# An antibody Fv against the ribonuclease P protein

Let us begin with a phenylalanine. It sat in a helix of our target, the ribonuclease P protein component from Balneolaceae, and in the starting model two aromatic side chains of an antibody light chain rested against it. Every structure and outcome here was computed, and no affinity was measured.

The target: MREKEPSNHTDSPDRRFTLSKSHILRGRRNFEELFSSSSLLTSKEVNLRYRTYPNADKNVLVGFIAPKKIGNAVKRIRTKRLLREAYRLNQHIITELPEITEMGLHYVFMAKHANLTFDMAERSVTDLLKQLRSTLTSKPSPI

The starting Fv: VH: QITLKESGPTLVKPTQTLTLTCTFSGFSLSDKSMSVSWIRQPPGKALEWLALISGFDSKDNNPSLKSRLTVTKDTSKNQVVLTMTNMDPVDTATYYCARSINNNPFDYWGQGTLVTVSS VL: DIQMTQSPSSLSTSVGDRVTITCRASQGIYYGLAWYQQKPGKAPKLLIYEASRLQSGVASRFSGSGSGTDFTFTISSLQPEDVATYFCQQYFDTPLTFGQGTKLEIK

Co-folded model of the target and the binder:
Amino acid sequence: MREKEPSNHTDSPDRRFTLSKSHILRGRRNFEELFSSSSLLTSKEVNLRYRTYPNADKNVLVGFIAPKKIGNAVKRIRTKRLLREAYRLNQHIITELPEITEMGLHYVFMAKHANLTFDMAERSVTDLLKQLRSTLTSKPSPI
Amino acid sequence: QITLKESGPTLVKPTQTLTLTCTFSGFSLSDKSMSVSWIRQPPGKALEWLALISGFDSKDNNPSLKSRLTVTKDTSKNQVVLTMTNMDPVDTATYYCARSINNNPFDYWGQGTLVTVSS
Amino acid sequence: DIQMTQSPSSLSTSVGDRVTITCRASQGIYYGLAWYQQKPGKAPKLLIYEASRLQSGVASRFSGSGSGTDFTFTISSLQPEDVATYFCQQYFDTPLTFGQGTKLEIK
Repeated sequence: MREKEPSNHTDSPDRRFTLSKSHILRGRRNFEELFSSSSLLTSKEVNLRYRTYPNADKNVLVGFIAPKKIGNAVKRIRTKRLLREAYRLNQHIITELPEITEMGLHYVFMAKHANLTFDMAERSVTDLLKQLRSTLTSKPSPI
Repeated sequence: QITLKESGPTLVKPTQTLTLTCTFSGFSLSDKSMSVSWIRQPPGKALEWLALISGFDSKDNNPSLKSRLTVTKDTSKNQVVLTMTNMDPVDTATYYCARSINNNPFDYWGQGTLVTVSS
Repeated sequence: DIQMTQSPSSLSTSVGDRVTITCRASQGIYYGLAWYQQKPGKAPKLLIYEASRLQSGVASRFSGSGSGTDFTFTISSLQPEDVATYFCQQYFDTPLTFGQGTKLEIK
């Protein structure tokens, strides 16, 4: 059972904003697999690479990259924290989709620069999550 | 079959604005997985990516040219338009539009159009 | 920006020879690397994507290998129609960037 607060309105969903280590994409092998065949979505401040897997045993895992090109270690650490927090508060856009219960999904946010406010990060992360949702819920057009 | 073709002026004076149109067929930007990029190649030099626009209306511009570039699309006409302001002789190049799927590499390119910038 | 450096800048060799061209990225790009062929006056043609995958309709004498920062493009047996400029492109992250090219000629 999700940790829900008890309420008199049980028909209202409790939305969780926790982001535990078990939902974080980790390990060189997992990143190698993701980046061997992934799709790129773009936004103003942040890019997203993602890969779907046919088997749900891959789980739904998120990662965060601040590339060396955007600044020193202090700037990169701050940037990753901003992306993680922006995702944590908006993860429901993806994690509440029924479609993801039937697949594995790995995605990584990649910052374009280090001069982000939280509002800028949240707008880009939210935009990318909505693009990803649209991709996961839509059918390709015939060619 | 998939085709792309660039159209627009071939001669532009310094400081003027360049507008190029990419007209394509065999795919549509109503497909969210599709994107079209603009790439240029100065004579005898390396290719330079300028900008992309996707079926999501997401846009990304090369930051070295960011303030000079605007990319737009008309999905119903299968067109993407590049606008580049304040042209300079160093911008003389062949301009290409190219397609990608899921922003993978460019599998189909237009023939290119040479744009010369001179007084 | 991710810089792509190719070697050599030009190469002259004989029909039937093995050709090797290298590409180095200024940072790790995993497998986000493509190879293109461009003949004079023509648009580039995609040959290899995901570092090693052959594009549909491309001859099997073309191949690619590598990951991370160091990549190799190979023509197993050079043919007369392979005279062109070859270049790599990273597509791991934007801005998308290209190598400066390797001009291949036949002796």

I will mark heavy-chain residues H: and light-chain residues L:, leave target residues bare, and number each chain sequentially.

That phenylalanine was F35, and its partners were L:Y30 and L:F92. Elsewhere, CDR-H3 hydrogen-bonded to the backbone of a strand at L40, and CDR-H2 reached K112 and the helix bearing Q131. Each variant was made from, and compared with, the best design so far, which I will call the reference.

## L:F92W and L:P95V

Both changes lay in CDR-L3. L:F92 nestled against F35 and M110, its backbone hydrogen-bonded to R49, while L:P95 only grazed K69. The model suggested that the pair left affinity far lower than before.

No reliable pose emerged, so we can only guess why. Tryptophan may have been too bulky, or losing proline may have loosened the loop. The starting design remained the reference.

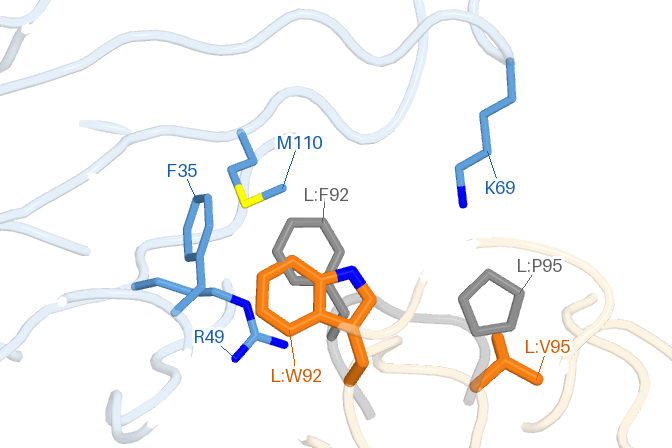
L:F92W and L:P95V near F35, R49, K69 and M110, with old side chains gray, new ones orange and target residues blue. These views use one predicted model apiece and draw its polar contacts as dashes; only those that persist from model to model count as bonds in the text.

## H:S33R and L:Q27Y

H:S33 in CDR-H1 had no lasting contact, and L:Q27 in CDR-L1 merely brushed P67 and K69. When these changes were evaluated for binding, the computed call was favorable, and both entered the reference.

H:R33 hydrogen-bonded to the backbone of S141 and lay against I143, which H:I101 now touched too. L:Y27 settled on P67 and K68. Longer side chains plausibly brought these target loops within reach, though this variant alone could not divide the credit.

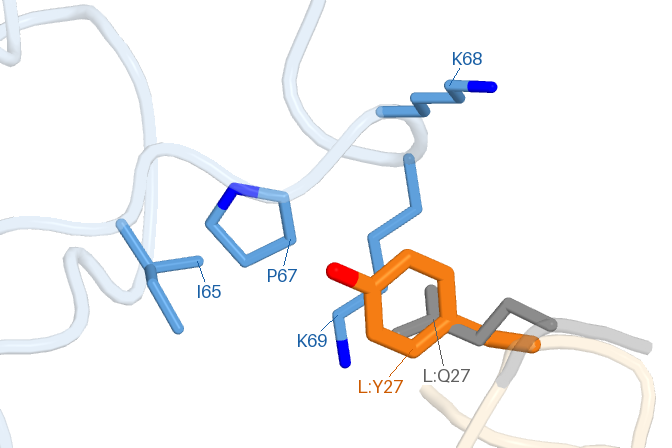
L:Q27Y beside I65, P67, K68 and K69.

## L:E50I and L:T94N

L:E50 in CDR-L2 pressed against S37 and hydrogen-bonded to it, while L:T94 in CDR-L3 hydrogen-bonded to N47. The predicted affinity with both changes trailed the reference by a wide margin, and neither was kept.

The binder could not be placed with confidence. Isoleucine offered no side-chain hydrogen bond and asparagine altered the geometry of one, so either could have been responsible.

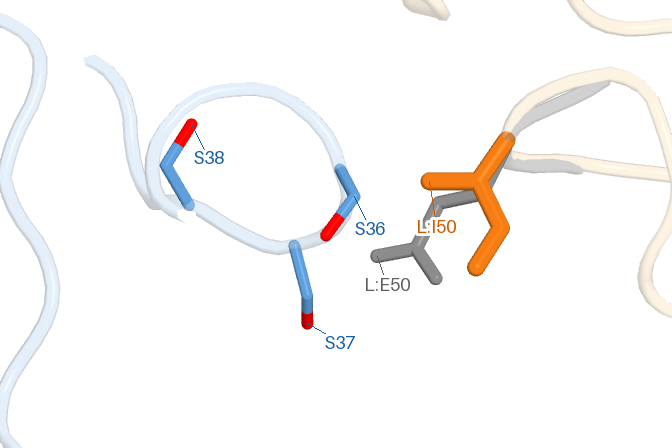
L:E50I, laid onto the earlier design's pose, with S36, S37 and S38.

## H:D60H

Now consider H:D60 in CDR-H2, which formed a salt bridge with K112. With histidine there, the prediction was a far poorer binder, so aspartate stayed.

Notice that histidine was hardly idle. It touched T42 and S43 and hydrogen-bonded to T42, K112 and the S43 backbone. Elsewhere, hydrogen bonds to S141 and Q131 appeared, while packing against K68 and M110 vanished. The likely lesson was that extra hydrogen bonds could not replace a negative charge facing this lysine.

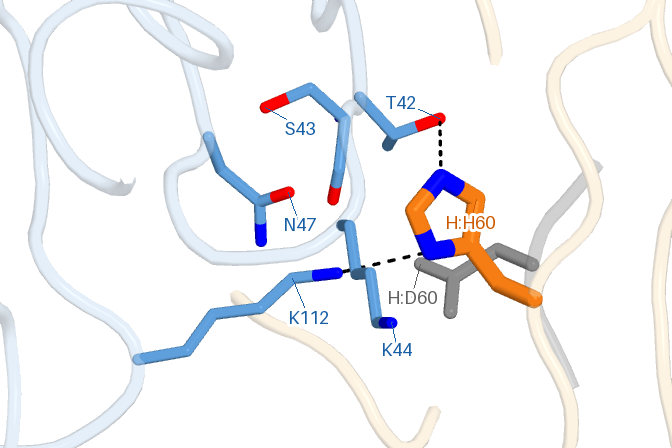
H:D60H among T42, S43, K44, N47 and K112.

## H:N103F and L:Y30H

H:N103 in CDR-H3 leaned on L40 and hydrogen-bonded to its backbone, while L:Y30 in CDR-L1 covered F31, E32 and F35. Together, the changes strongly disfavored modelled binding and were dropped.

H:F103 touched L40 and L41 but lacked the hydrogen bond. L:H30 retained only F35, L:Y31 lost its bond to E32, and L:Y27 left K68. A looser hold on the strand, the helix or both could explain the result.

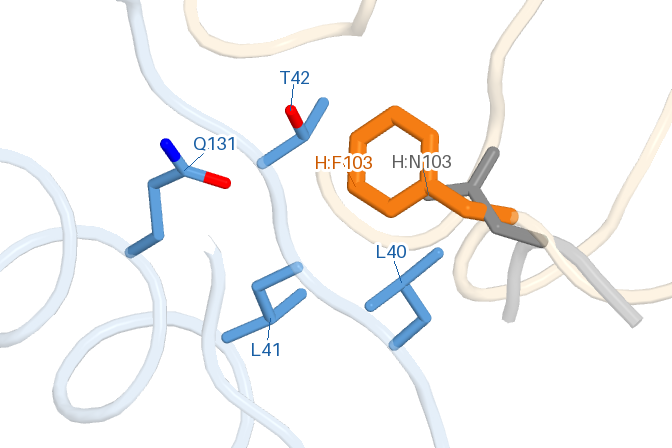
H:N103F with L40, L41, T42 and Q131.

## H:K32Y and H:D60Y

H:K32 in CDR-H1 skimmed S134, and H:D60 paired with K112. When both became tyrosine, predicted binding went down sharply, and the reference stood.

H:Y32 sat against S134, but H:Y60 scarcely reached T42 or K112, and the bond from L:Y31 to E32 disappeared. Given the histidine result, the missing salt bridge was the natural suspect, although H:Y32 was never tested alone.

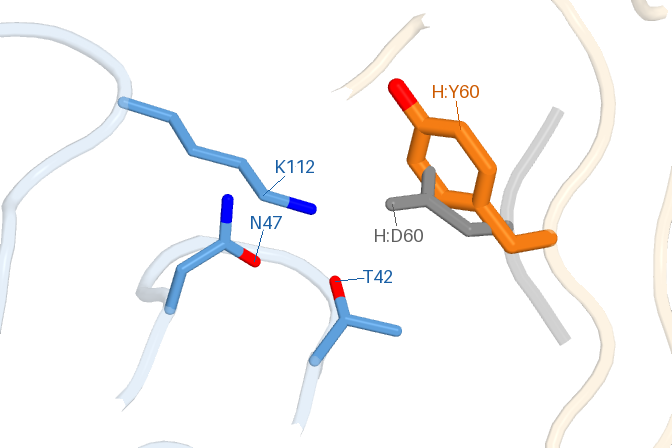
H:D60Y facing T42, N47 and K112.

## L:Y27Q and L:R53K

L:Y27 rested on P67 and K68, while L:R53 in CDR-L2 had only glancing contact with S37. The model suggested that these changes left affinity about where it was, and the reference was retained.

L:Q27 made no persistent contact, and L:K53 remained marginal. Unless the two effects cancelled, the tyrosine contributed little, which pointed to H:R33 for the earlier gain.

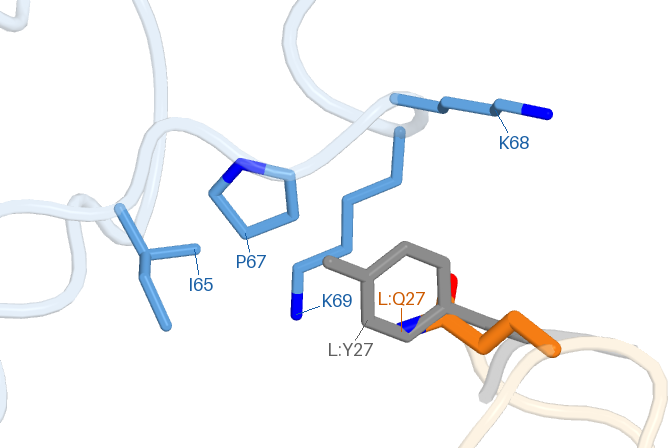
L:Y27Q alongside I65, P67, K68 and K69.

## H:R33G and L:Y27Q

Here the same reversion beside P67 and K68 came with the removal of the arginine that held S141 and I143. The computed verdict on binding was unfavorable, so neither change went forward.

H:G33 hardly met S141, and L:Q27 just brushed K69. The H:K32 backbone gained a bond to S141, but H:I101 lost I143 and L:Y30 lost F31. Since the reversion had seemed tolerable, losing arginine was the likelier cause.

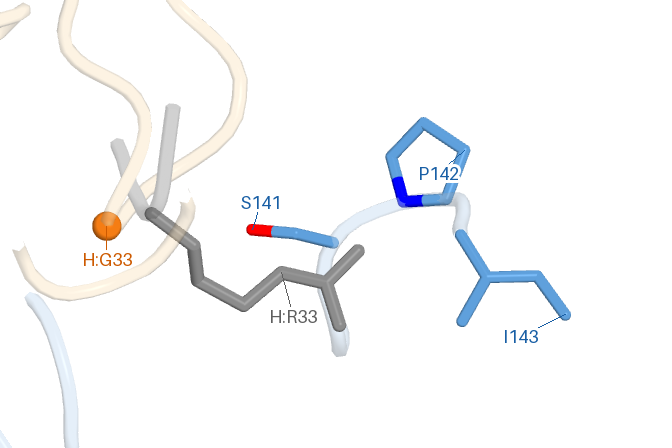
H:R33G next to S141, P142 and I143.

## H:R33Y

Next, that arginine, with its backbone partner at S141 and its contact with I143, was changed on its own. The expected affinity with tyrosine fell short of the reference, and arginine stayed.

The ring lay against P140 and S141, without the backbone bond or the I143 contact. H:D31 gained a bond to S141, while L:D93 lost M110. Apparently bulk was not enough, and this tail preferred a long, flexible hydrogen-bond donor.

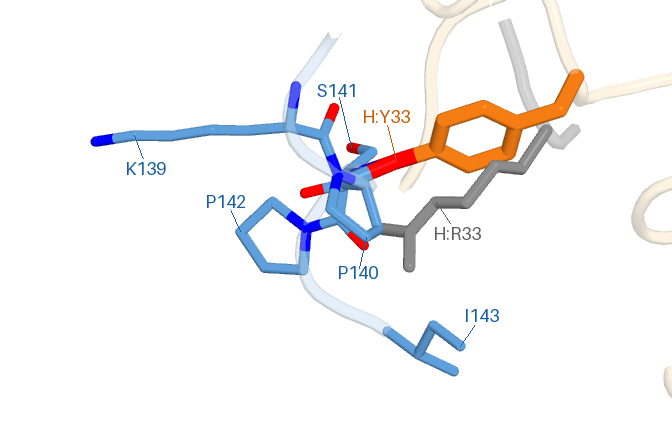
H:R33Y with the target segment from K139 to I143.

## L:Y30K and L:E50T

L:Y30 spanned F31, E32 and F35, and L:E50 hydrogen-bonded to S37 just beyond that helix. This variant was predicted to be a much poorer binder and was set aside.

There was no trustworthy pose to inspect. Lysine lacked a flat face for the phenylalanines, and threonine may have been too short for S37, but both explanations remained conjecture.

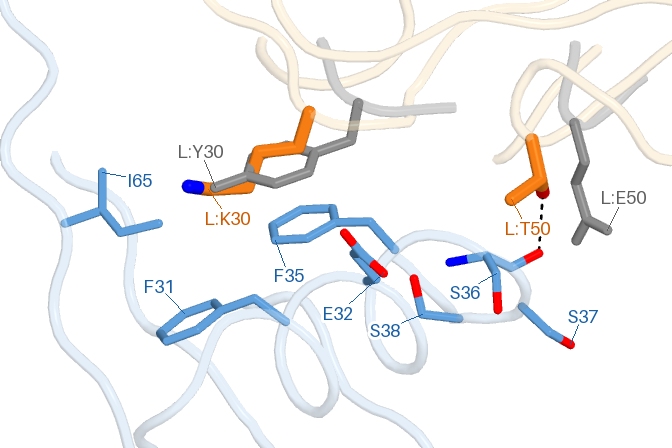
L:E50T and L:Y30K near F31, E32, F35 and S37.

## L:Y30I and L:F92L

Both aromatic partners of F35 became aliphatic here. L:Y30 had also touched F31 and E32, and L:F92 had touched R49 and M110. In the model, the pair heavily disfavored binding, so the rings stayed.

Each replacement still reached F35, and the backbone bond to R49 survived, but their other packing was gone. Hydrophobicity alone seemed insufficient for so broad a patch.

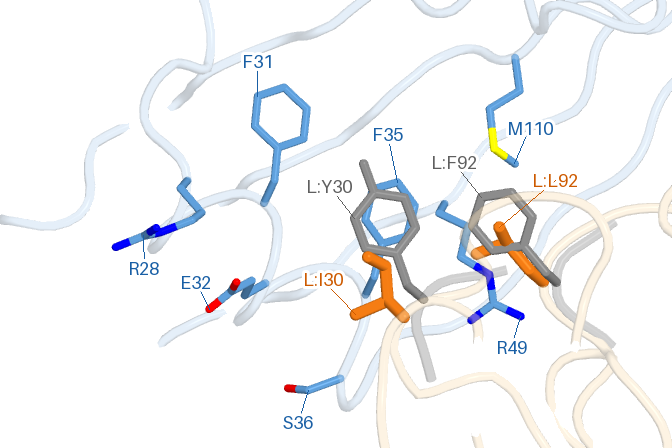
L:F92L and L:Y30I around F31, E32, F35, R49 and M110.

## H:F56L

H:F56 in CDR-H2 lay against Q131 and S134. When this ring became leucine, predicted binding went up, and the variant became the reference.

H:L56 kept only Q131, and L:Y27 lost K68, so the contacts did not explain the gain. Perhaps a smaller side chain sat more comfortably against this polar stretch of helix.

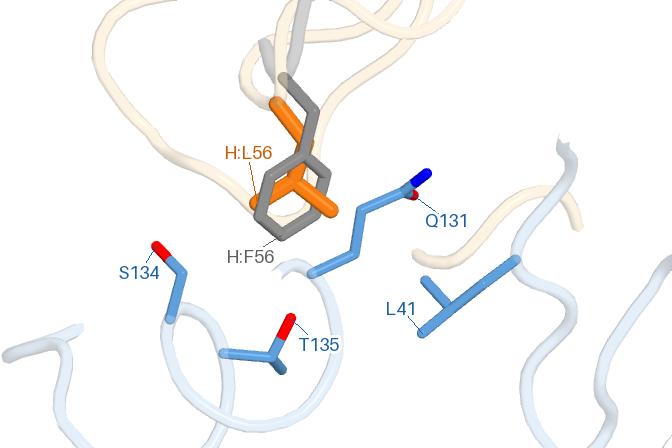
H:F56L with L41, Q131, S134 and T135.

## H:I101Y and L:Y30S

H:I101 in CDR-H3 touched I143, and L:Y30 still covered F31, E32 and F35. The computed call on binding was strongly unfavorable, and both changes were discarded.

H:Y101 only skirted the tail, L:S30 kept just F35, L:Y31 lost its bond to E32, and L:D93 left M110. New contacts from H:R33 to T135 and H:S58 to T42 evidently did not compensate. Poorer packing at either changed position was a plausible cause.

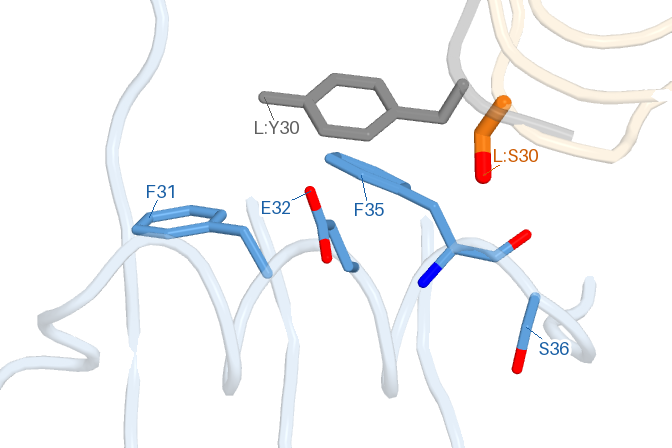
L:Y30S beside F31, E32, F35 and S36.

## H:S58A and L:L96F

In the reference, H:S58 in CDR-H2 lightly touched T42 and Q131, and L:L96 in CDR-L3 had no regular partner. The predicted affinity with these changes exceeded that of the reference, and both were kept.

H:A58 stayed peripheral, while L:F96 reached L40 and H:N104 gained a hydrogen bond to the S38 backbone. The ring may have filled a gap beside the strand, though neither change was tested separately.

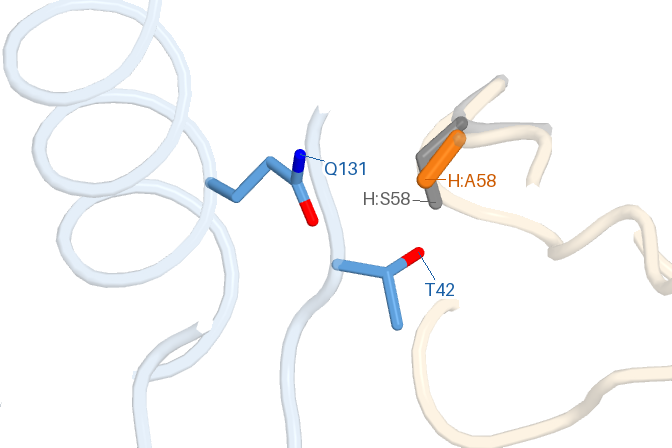
H:S58A near T42 and Q131.

## H:S33R, H:F56L, H:S58A, L:Q27Y and L:L96F together

That variant was the best overall, and it was predicted to bind far better than the start, with a confidently modelled interface.

Its sequence: VH: QITLKESGPTLVKPTQTLTLTCTFSGFSLSDKRMSVSWIRQPPGKALEWLALISGLDAKDNNPSLKSRLTVTKDTSKNQVVLTMTNMDPVDTATYYCARSINNNPFDYWGQGTLVTVSS VL: DIQMTQSPSSLSTSVGDRVTITCRASYGIYYGLAWYQQKPGKAPKLLIYEASRLQSGVASRFSGSGSGTDFTFTISSLQPEDVATYFCQQYFDTPFTFGQGTKLEIK

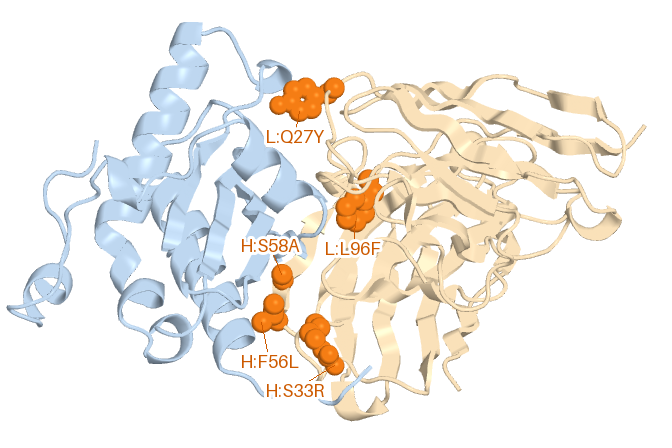
The whole final complex, with the target pale blue, the binder pale orange and side chains that differ from the start as orange spheres.

So what did this target want? The predictions favored a negative charge at H:60 facing K112, arginine at H:33 reaching S141 and I143, and leucine over phenylalanine at H:56. Single changes supported each of these.

On the less direct evidence of paired changes, they favored broad aromatic rings at L:30 and L:92 around F35, and phenylalanine at L:96 against L40. The favored designs also kept H:I101 against I143, and hydrogen bonds from H:N102 and H:N103 to the L40 backbone, L:E50 to S37 and L:T94 to N47. L:Y27 appeared dispensable.

The predictions argued against giving up the salt bridge, shrinking the rings around F35, or trading polar anchors for hydrophobic bulk. They also warned against judging by contacts alone, since histidine at H:60 added partners and fared far worse, while leucine at H:56 shed them and fared better.